# Designing a nanobody against a Maribacter nuclear transport factor 2 family protein

The target is a nuclear transport factor 2 family protein from Maribacter.

Target sequence: MRRLFTTILLVSFLCSFSQTQEEAVKNTVDSFFESFHGRDAKGMQKWIHKDAVLRRTAPNENGIQALRVQNFDDLINGVASIPETTLFEEKLLSYTVQVDGPLAHVWTPYEFWMDNKLHHAGANSIQLFLEDGVWKIIYLVDSRTVEGATD

Starting nanobody, numbered sequentially along the chain: QVQLVESGGGPVEAGGSLRLSCAASGRSDGVVAMAWFRQAPGKEREFLSVLKYYADSISIADSVKGRFTMSRDPAKITVYLQMNGLKPEDTAVYYCAASDDILIFRWDRPESYYDWGQGTQVTVSS

Structure prediction before any mutation:
């Protein structure tokens, strides 16, 4: 009876701790994209590790998928410069979160909308590291595999 | 798949002027930026100017500022490059480029553009 209750309490705590870390990881991703949508350079920088890597896969001029090297500073400064009259949204459709100690991965299919039209879609593969109690993005690679319809 | 067609190139005397145009067709309603580049024989493509539709702004490279101006058609996805005071060193193939990707922010780099025209030759004689 006592050992059974102790085991149940430990398992309950570990499950709650794991759910809390998964929620914290998800909250980092959501907070980054909230700042992205708000054109908030400081807000975006808060959730990105200083050595974070940004990559994209997308069709090249011949329609062949290619890997593109970018950096977060260019993305952040570019997004912050988009006028408020240009509407855009990256809609995160779902989250698959994995956590192992200070490492996490998030898989999130997305749709990118401009001026209330679907522009393109794909998925984000995001790696995070727990640094001083804060989950920070250390790697983001997305894909562009679905194109929006033409008028 | 944006199709781009440049026109307006040709021979011109030093000190003369030319106006290049680039018309976009196909999936052109998604274009967020259009740019002009040039490539002289044996050289890399040189950035000249960009119109960012999403920002309603034009940037011109320092090397041609004051001589070249960029403009747009108010009704279609068509851009122009007005080139004044042409010099023999302006001899090159002039290219139009387009991007539909608002999340690529090095607009002065050829790698930022995935749709290119065939180019139009400008030849400036002394």
């Amino acid at each position: 009876m006592r050992r059974l209750f102790t085991t149940i309490l430990l398992v309950s705590f570990l499950c709650s701790f794991s759910q809390t870390q998964e929620e914290a990881v998800k909250n980092t991703v959501d907070s980054f994209f909230e700042s992205f949508h708000g054109r908030d350079a400081k807000g975006m920088q808060k959730w990105i590790h200083k050595d974070a890597v940004l990559r994209r896969t997308a069709p090249n001029e011949n329609g062949i998928q290619a890997l593109r090297v970018q950096n977060f500073d260019d993305l952040i400064n570019g997004v912050a410069s988009i006028p408020e009259t240009t509407l855009f949204e990256e809609k995160l459709l779902s989250y698959t979160v994995q956590v192992d100690g200070p490492l996490a991965h998030v898989w999130t299919p997305y749709e990118f909308w401009m001026d209330n039209k679907l522009h393109h879609a794909g998925a984000n593969s995001i790696q995070l590291f727990l640094e001083d109690g804060v989950w920070k993005i250390i790697y983001l690679v997305d894909s562009r595999t679905v194109e929006g319809a033409t008028d | 798949q944006v199709q781009l067609v440049e026109s307006g190139g040709g021979p011109v005397e030093a000190g003369g002027s030319l106006r290049l145009s680039c018309a976009a067709s196909g999936r052109s309603d998604g274009v967020v930026a259009m740019a002009w580049f040039r490539q002289a024989p044996g050289k890399e493509r040189e950035f000249l100017s960009v119109l960012k539709y999403y920002a309603d702004s034009i940037s011109i490279a320092d090397s041609v500022k004051g001589r070249f101006t960029m403009s747009r058609d108010p009704a279609k996805i068509t851009v122009y490059l007005q080139m004044n005071g042409l010099k023999p060193e302006d001899t090159a193939v002039y290219y139009c480029a387009a991007s539909d990707d608002i999340l690529i922010f090095r607009w002065d780099r050829p790698e930022s553009y995935y749709d290119w025209g065939q180019g139009t030759q400008v030849t400036v004689s002394s």

Every structure and binding effect described here is a computed prediction, not a measurement.

## CDR3 and CDR1 at the target surface

Step 1, Arg106His in the nanobody's CDR3, leaves predicted affinity essentially unchanged. Arginine rests against Asp74 in a target helix, and histidine keeps that contact while adding a hydrogen bond to it. The bond brings no evident advantage, so the starting design remains the current lead.

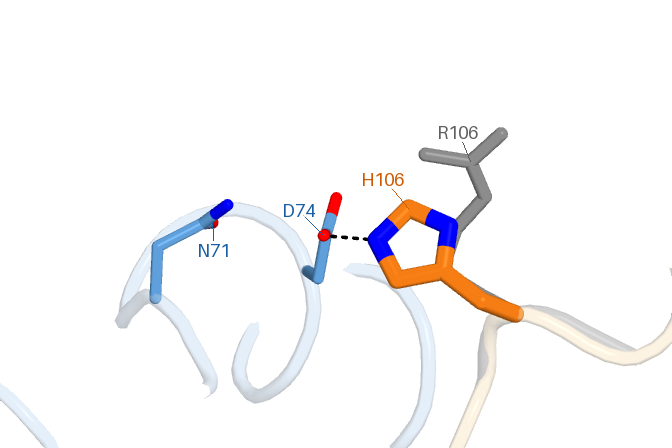
Arg106His beside target Asn71 and Asp74, with the old side chain gray, the new one orange and target residues blue. In every panel, a dashed line is a polar contact in that particular model; the description keeps to bonds found in a majority of the models.

Step 2, Asp100Asn/Tyr114Lys, is predicted to destabilize the complex greatly. Binder Asp100 forms a salt bridge with target Arg144, while binder Tyr114 hydrogen-bonds to target Arg68. The mutant cannot be placed reliably, so its contacts are unknown. Removing an acid and adding a base near these arginines plausibly spoils the charge match.

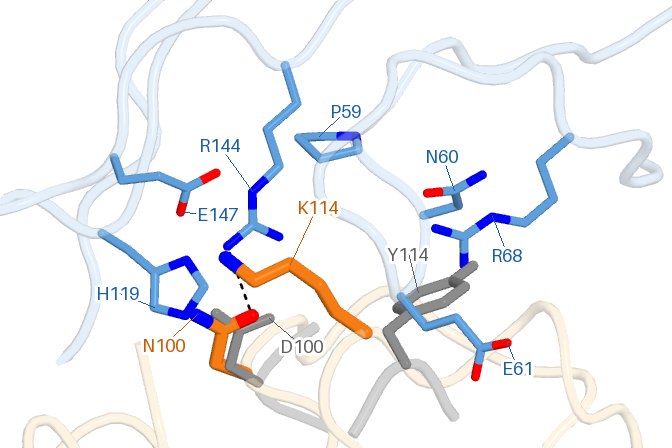
Asp100Asn/Tyr114Lys with target residues including Arg68, His119, Arg144 and Glu147.

In step 3, Arg27Asn in CDR1 performs about like the current lead in silico. Asparagine still touches target Thr150 but gives up arginine's salt bridge to Glu147 and hydrogen bond to the Gly148 backbone. These links may be worth little because water competes for them.

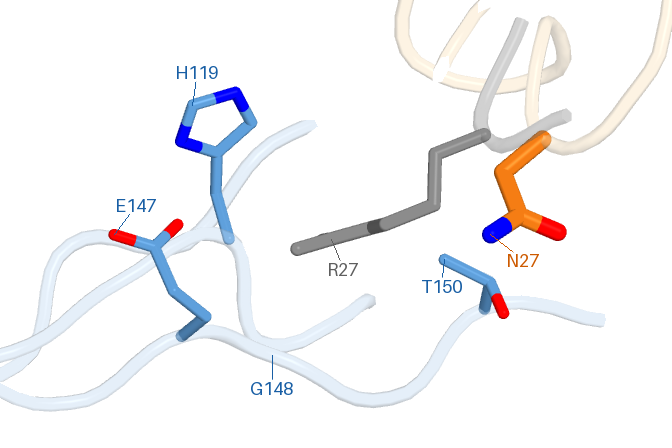
Arg27Asn near target His119, Glu147, Gly148 and Thr150.

Step 4 makes Phe105Leu, and predicted affinity decreases. Phenylalanine lies along the target helix across Asp74, Leu75, Gly78 and Val79, whereas leucine reaches only Asp74 and Leu75. A broad ring probably covers the flat surface at a helical glycine better than a smaller, branched side chain.

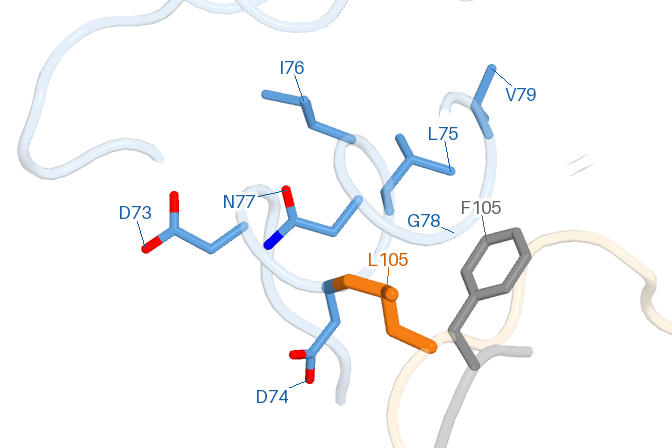
Phe105Leu against the target stretch from Asp73 to Val79.

Step 5, Arg106Phe/Tyr114Phe, is disfavored by the calculation. Binder Phe106 only grazes target Asp74, where arginine sits snugly. Binder Phe114 stays against target Arg68 but, lacking the hydroxyl, loses the hydrogen bond. Either loss of polar character could be responsible.

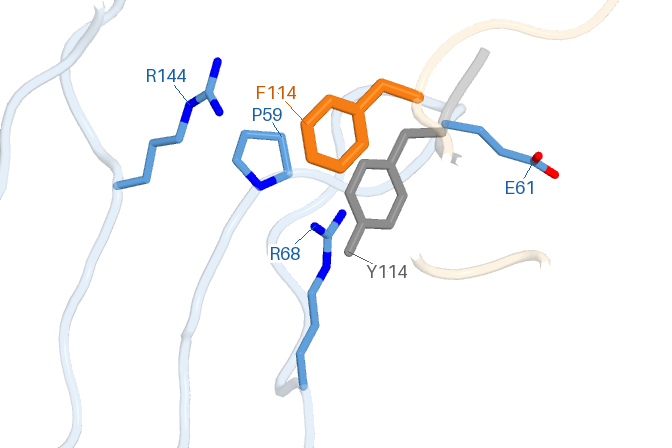
Tyr114Phe with target Pro59, Glu61, Arg68 and Arg144.

## The hydrophobic pocket and the arginine patch

Step 6, Leu103Phe, is predicted to bind better and becomes the current lead. Leucine contacts target Phe36, Leu75 and Phe112. Phenylalanine keeps these and also reaches Val79, Ile82 and Phe88, suggesting that it fills this hydrophobic pocket more completely. Binder Asp100 also trades its contacts with target His119 for a salt bridge to Arg68 and a backbone hydrogen bond to Arg144, which may contribute.

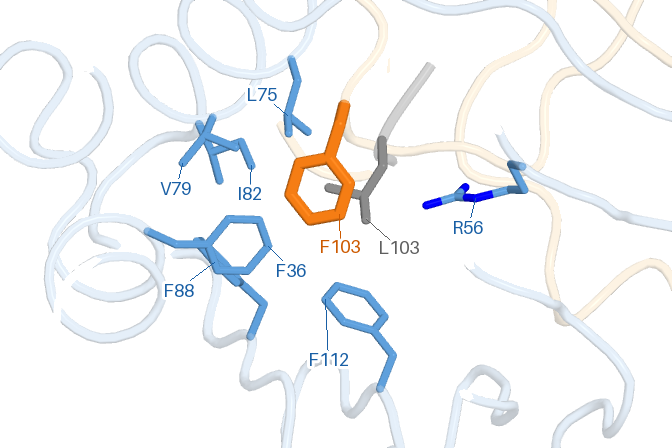
Leu103Phe among target Phe36, Arg56, Leu75, Val79, Ile82, Phe88 and Phe112.

With Asp100Arg/Tyr114Lys in step 7, predicted affinity decreases sharply. In the current lead, Asp100 pairs with target Arg68 and Arg144, and Tyr114 leans on that same Arg68. The mutant adopts a different pose in which neither new residue holds a stable contact. Repulsion from the target's arginines is a likely cause.

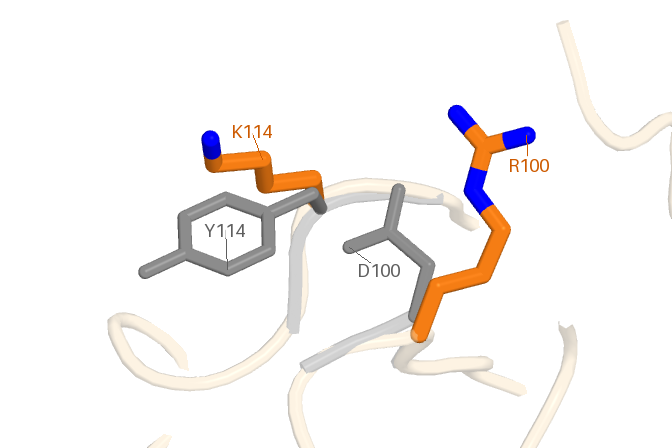
Asp100Arg/Tyr114Lys with the old binder laid onto the new pose, and no target residue close enough to draw.

Step 8, Tyr114Asp/Asp115Lys, makes no appreciable difference to predicted binding and is not kept. Binder Asp114 replaces the ring's contact with a salt bridge to target Arg68. Binder Lys115 settles against target Glu61, which the old aspartate hardly reaches. The charges look complementary but may only make up for the lost tyrosine.

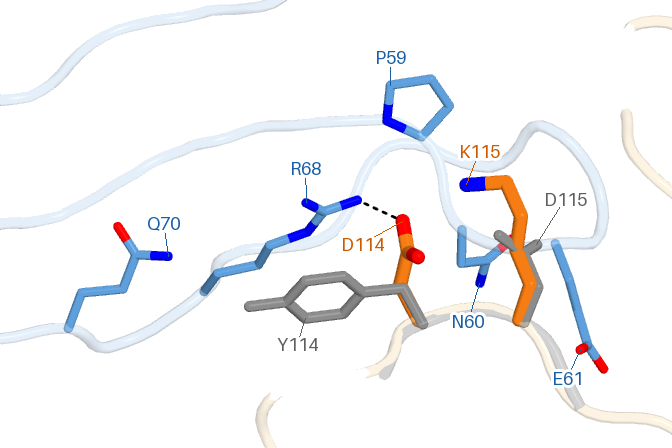
Tyr114Asp/Asp115Lys near target Pro59, Asn60, Glu61, Arg68 and Gln70.

## CDR1 and the target's C-terminal tail

Step 9, Asp29Ser/Tyr114Asp, underperforms the current lead in silico. Binder residue 29 loses its salt bridge to target Lys117 and shifts from Thr150 to Asp151. Binder Asp114 gains a salt bridge to target Arg68, but binder Asp100 loses its own. The acids may compete for that arginine, though neither mutation is tested alone.

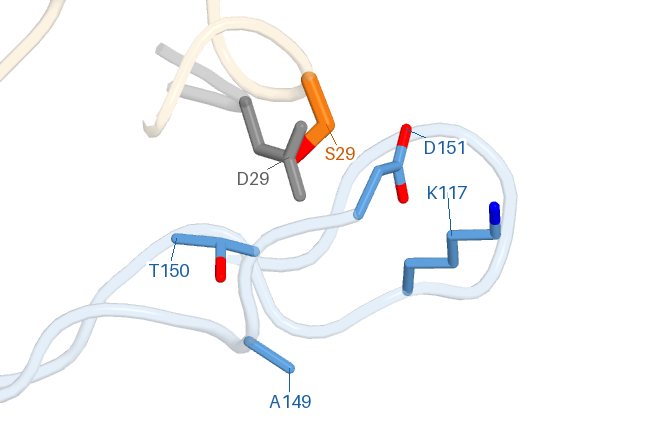
Asp29Ser with target Lys117, Ala149, Thr150 and Asp151.

Step 10, Asp29Ser/Arg106His, is predicted to stabilize the complex, and both mutations carry forward. Binder Ser29 gives up target Lys117 but stays on Thr150 and hydrogen-bonds to the Ala149 backbone. Binder His106 replaces arginine's salt bridge to target Asp74 with a hydrogen bond.

Neutral groups may cost less to pull out of water. Still, the gain belongs to the pair, since His106 alone makes no difference in the starting design and Ser29 also appears in the disfavored step 9.

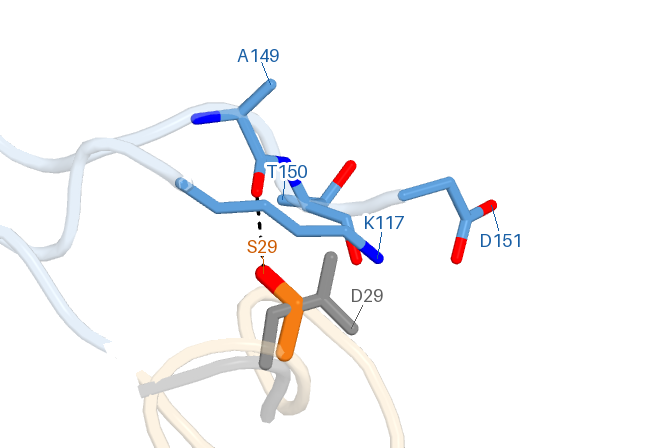
Asp29Ser beside target Lys117 and the stretch from Ala149 to Asp151.

## The pocket and its bordering helix

The mutations in step 11, Ser29His/Phe103Trp, are disfavored by the calculation. Binder His29 keeps target Thr150 but loses the bond to Ala149. Binder Trp103 picks up target Arg56 while losing Phe36, Ile82 and Phe88. The indole may be too bulky to sit where phenylalanine does, although the CDR1 change could share the blame.

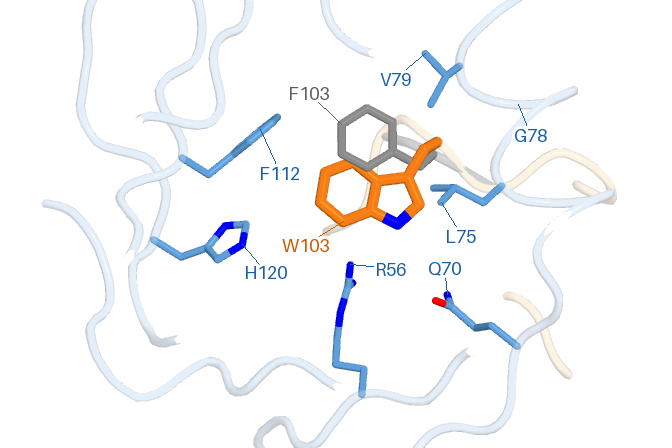
Phe103Trp with target residues including Arg56, Leu75, Val79 and Phe112.

Step 12 introduces Phe105Tyr, and predicted affinity holds about level. Both rings lie against target Asp74, Asn77 and Gly78, and the hydroxyl finds no new partner on the target. The ring itself seems to be what matters here. The current lead keeps phenylalanine.

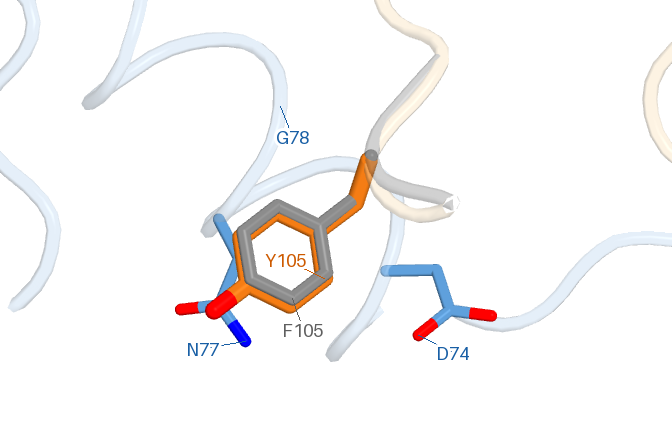
Phe105Tyr against target Asp74, Asn77 and Gly78.

Step 13, Phe103Ile/His106Asn, is predicted to bind far worse. Isoleucine retains target Phe36, Leu75 and Phe112 but misses Val79, Ile82 and Phe88, much like the original leucine. Asparagine touches target Asp74 without histidine's hydrogen bond. An underfilled pocket is a plausible cause, but its effect cannot be separated from the change at binder position 106.

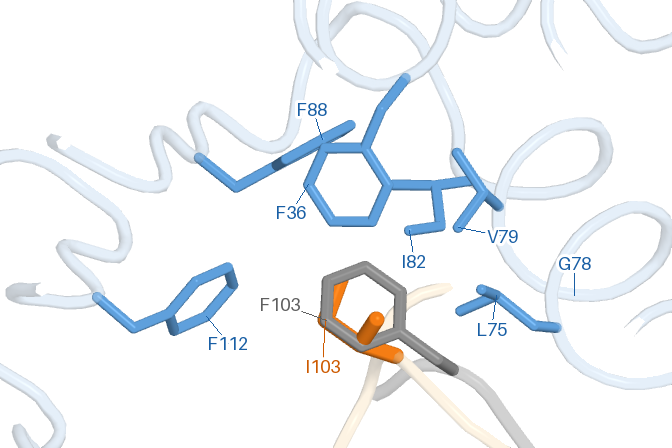
Phe103Ile among target residues including Phe36, Leu75, Val79, Ile82, Phe88 and Phe112.

In step 14, Tyr54Gly/Phe103Val underperforms in silico by a wide margin. Valine loses phenylalanine's contacts with target Ile82, Phe88 and Phe112. In CDR2, Tyr54 rests on target Ile82 and Thr86 and hydrogen-bonds to the latter through its backbone, whereas glycine only skims that loop. Both mutations remove contact surface, so both may contribute.

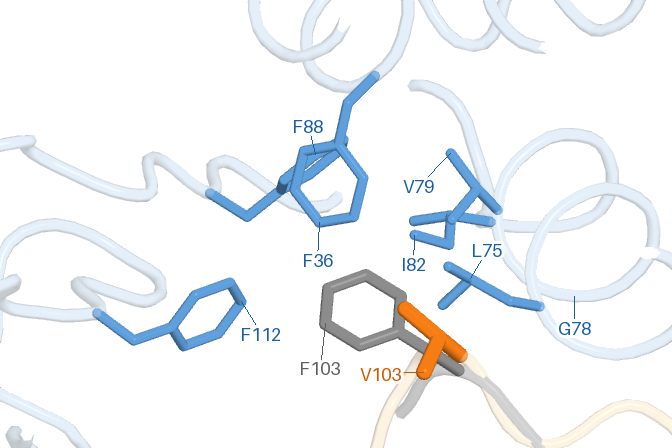
Phe103Val with target residues including Phe36, Leu75, Val79, Ile82, Phe88 and Phe112.

Step 15, Ile104Thr/Phe105Tyr, is favored by the calculation and becomes the current lead. Threonine, like isoleucine, makes only glancing contact with target Gly78, and tyrosine keeps phenylalanine's neighbors, so the contacts do not explain the gain. Phe105Tyr alone is neutral in the same background, which points to Thr104 or the combination. One possibility is that a polar residue better suits a position so little covered by the target.

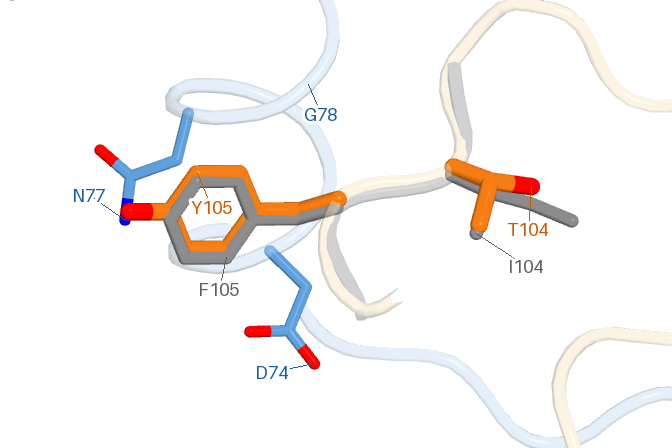
Ile104Thr/Phe105Tyr beside target Asp74, Asn77 and Gly78.

## CDR1 beside target His119

Step 16, Ser29Asn/Gly30Met, has no clear effect on predicted affinity, so the current lead stands. Binder Asn29 keeps serine's contact with target Thr150 and adds hydrogen bonds to the Gly148 and Ala149 backbone. Binder Met30 retains glycine's backbone bond to target His119 and now lies against His119 and Glu147. The cost of ordering flexible side chains and loops may cancel these additions.

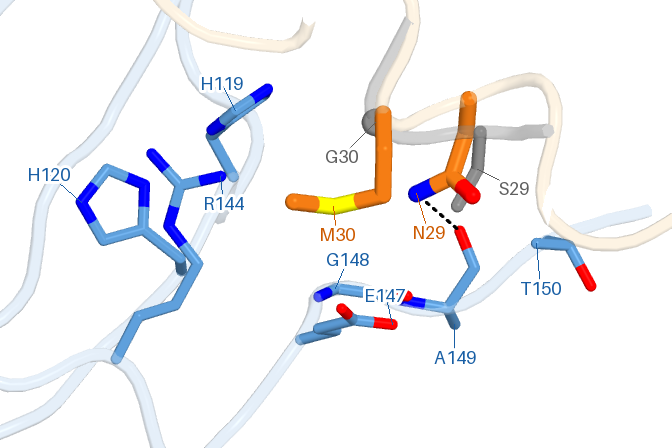
Ser29Asn/Gly30Met near target residues including His119, Glu147, Gly148, Ala149 and Thr150.

## The interface as a whole

The best design overall comes from step 15 and carries Asp29Ser/Leu103Phe/Ile104Thr/Phe105Tyr/Arg106His. It is predicted to bind far better than the starting nanobody, with a confidently modelled interface.

Final sequence: QVQLVESGGGPVEAGGSLRLSCAASGRSSGVVAMAWFRQAPGKEREFLSVLKYYADSISIADSVKGRFTMSRDPAKITVYLQMNGLKPEDTAVYYCAASDDIFTYHWDRPESYYDWGQGTQVTVSS

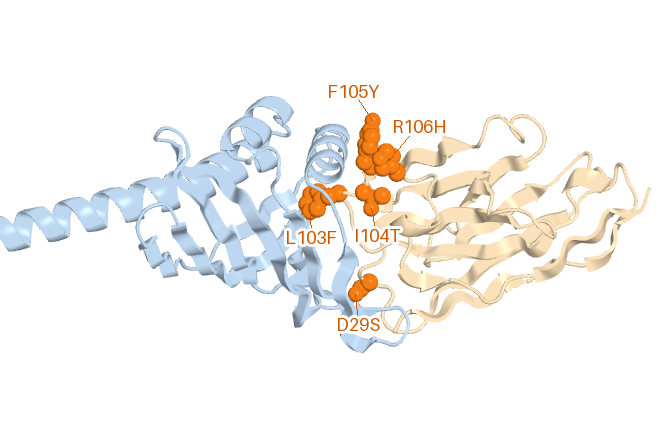
The final complex, with the target pale blue, the binder pale orange and side chains that differ from the start as orange spheres.

The predictions favor an interface built around CDR3. Binder position 103 does best with phenylalanine, which spans the target pocket of Phe36, Leu75, Val79, Ile82, Phe88 and Phe112. Binder position 105 prefers an aromatic ring, phenylalanine or tyrosine, over the helix at target Gly78. Acidic residues face the target's arginines, with binder Asp100 meeting Arg68 and Arg144, and the untested binder Asp101 meeting Arg56.

Around that core, the favored nanobody keeps Tyr54 against the target loop at Ile82 and has neutral polar residues in Ser29, Thr104 and His106, each adopted as part of a pair.

The calculations argue against leucine at binder position 105 and against removing the acid at 100 while placing lysine at 114. Tryptophan, isoleucine and valine at 103 also look unpromising, though each is tested alongside another mutation. Extra polar contacts at the edge of the interface do not reliably raise predicted affinity, so pocket fit and charge matching come first.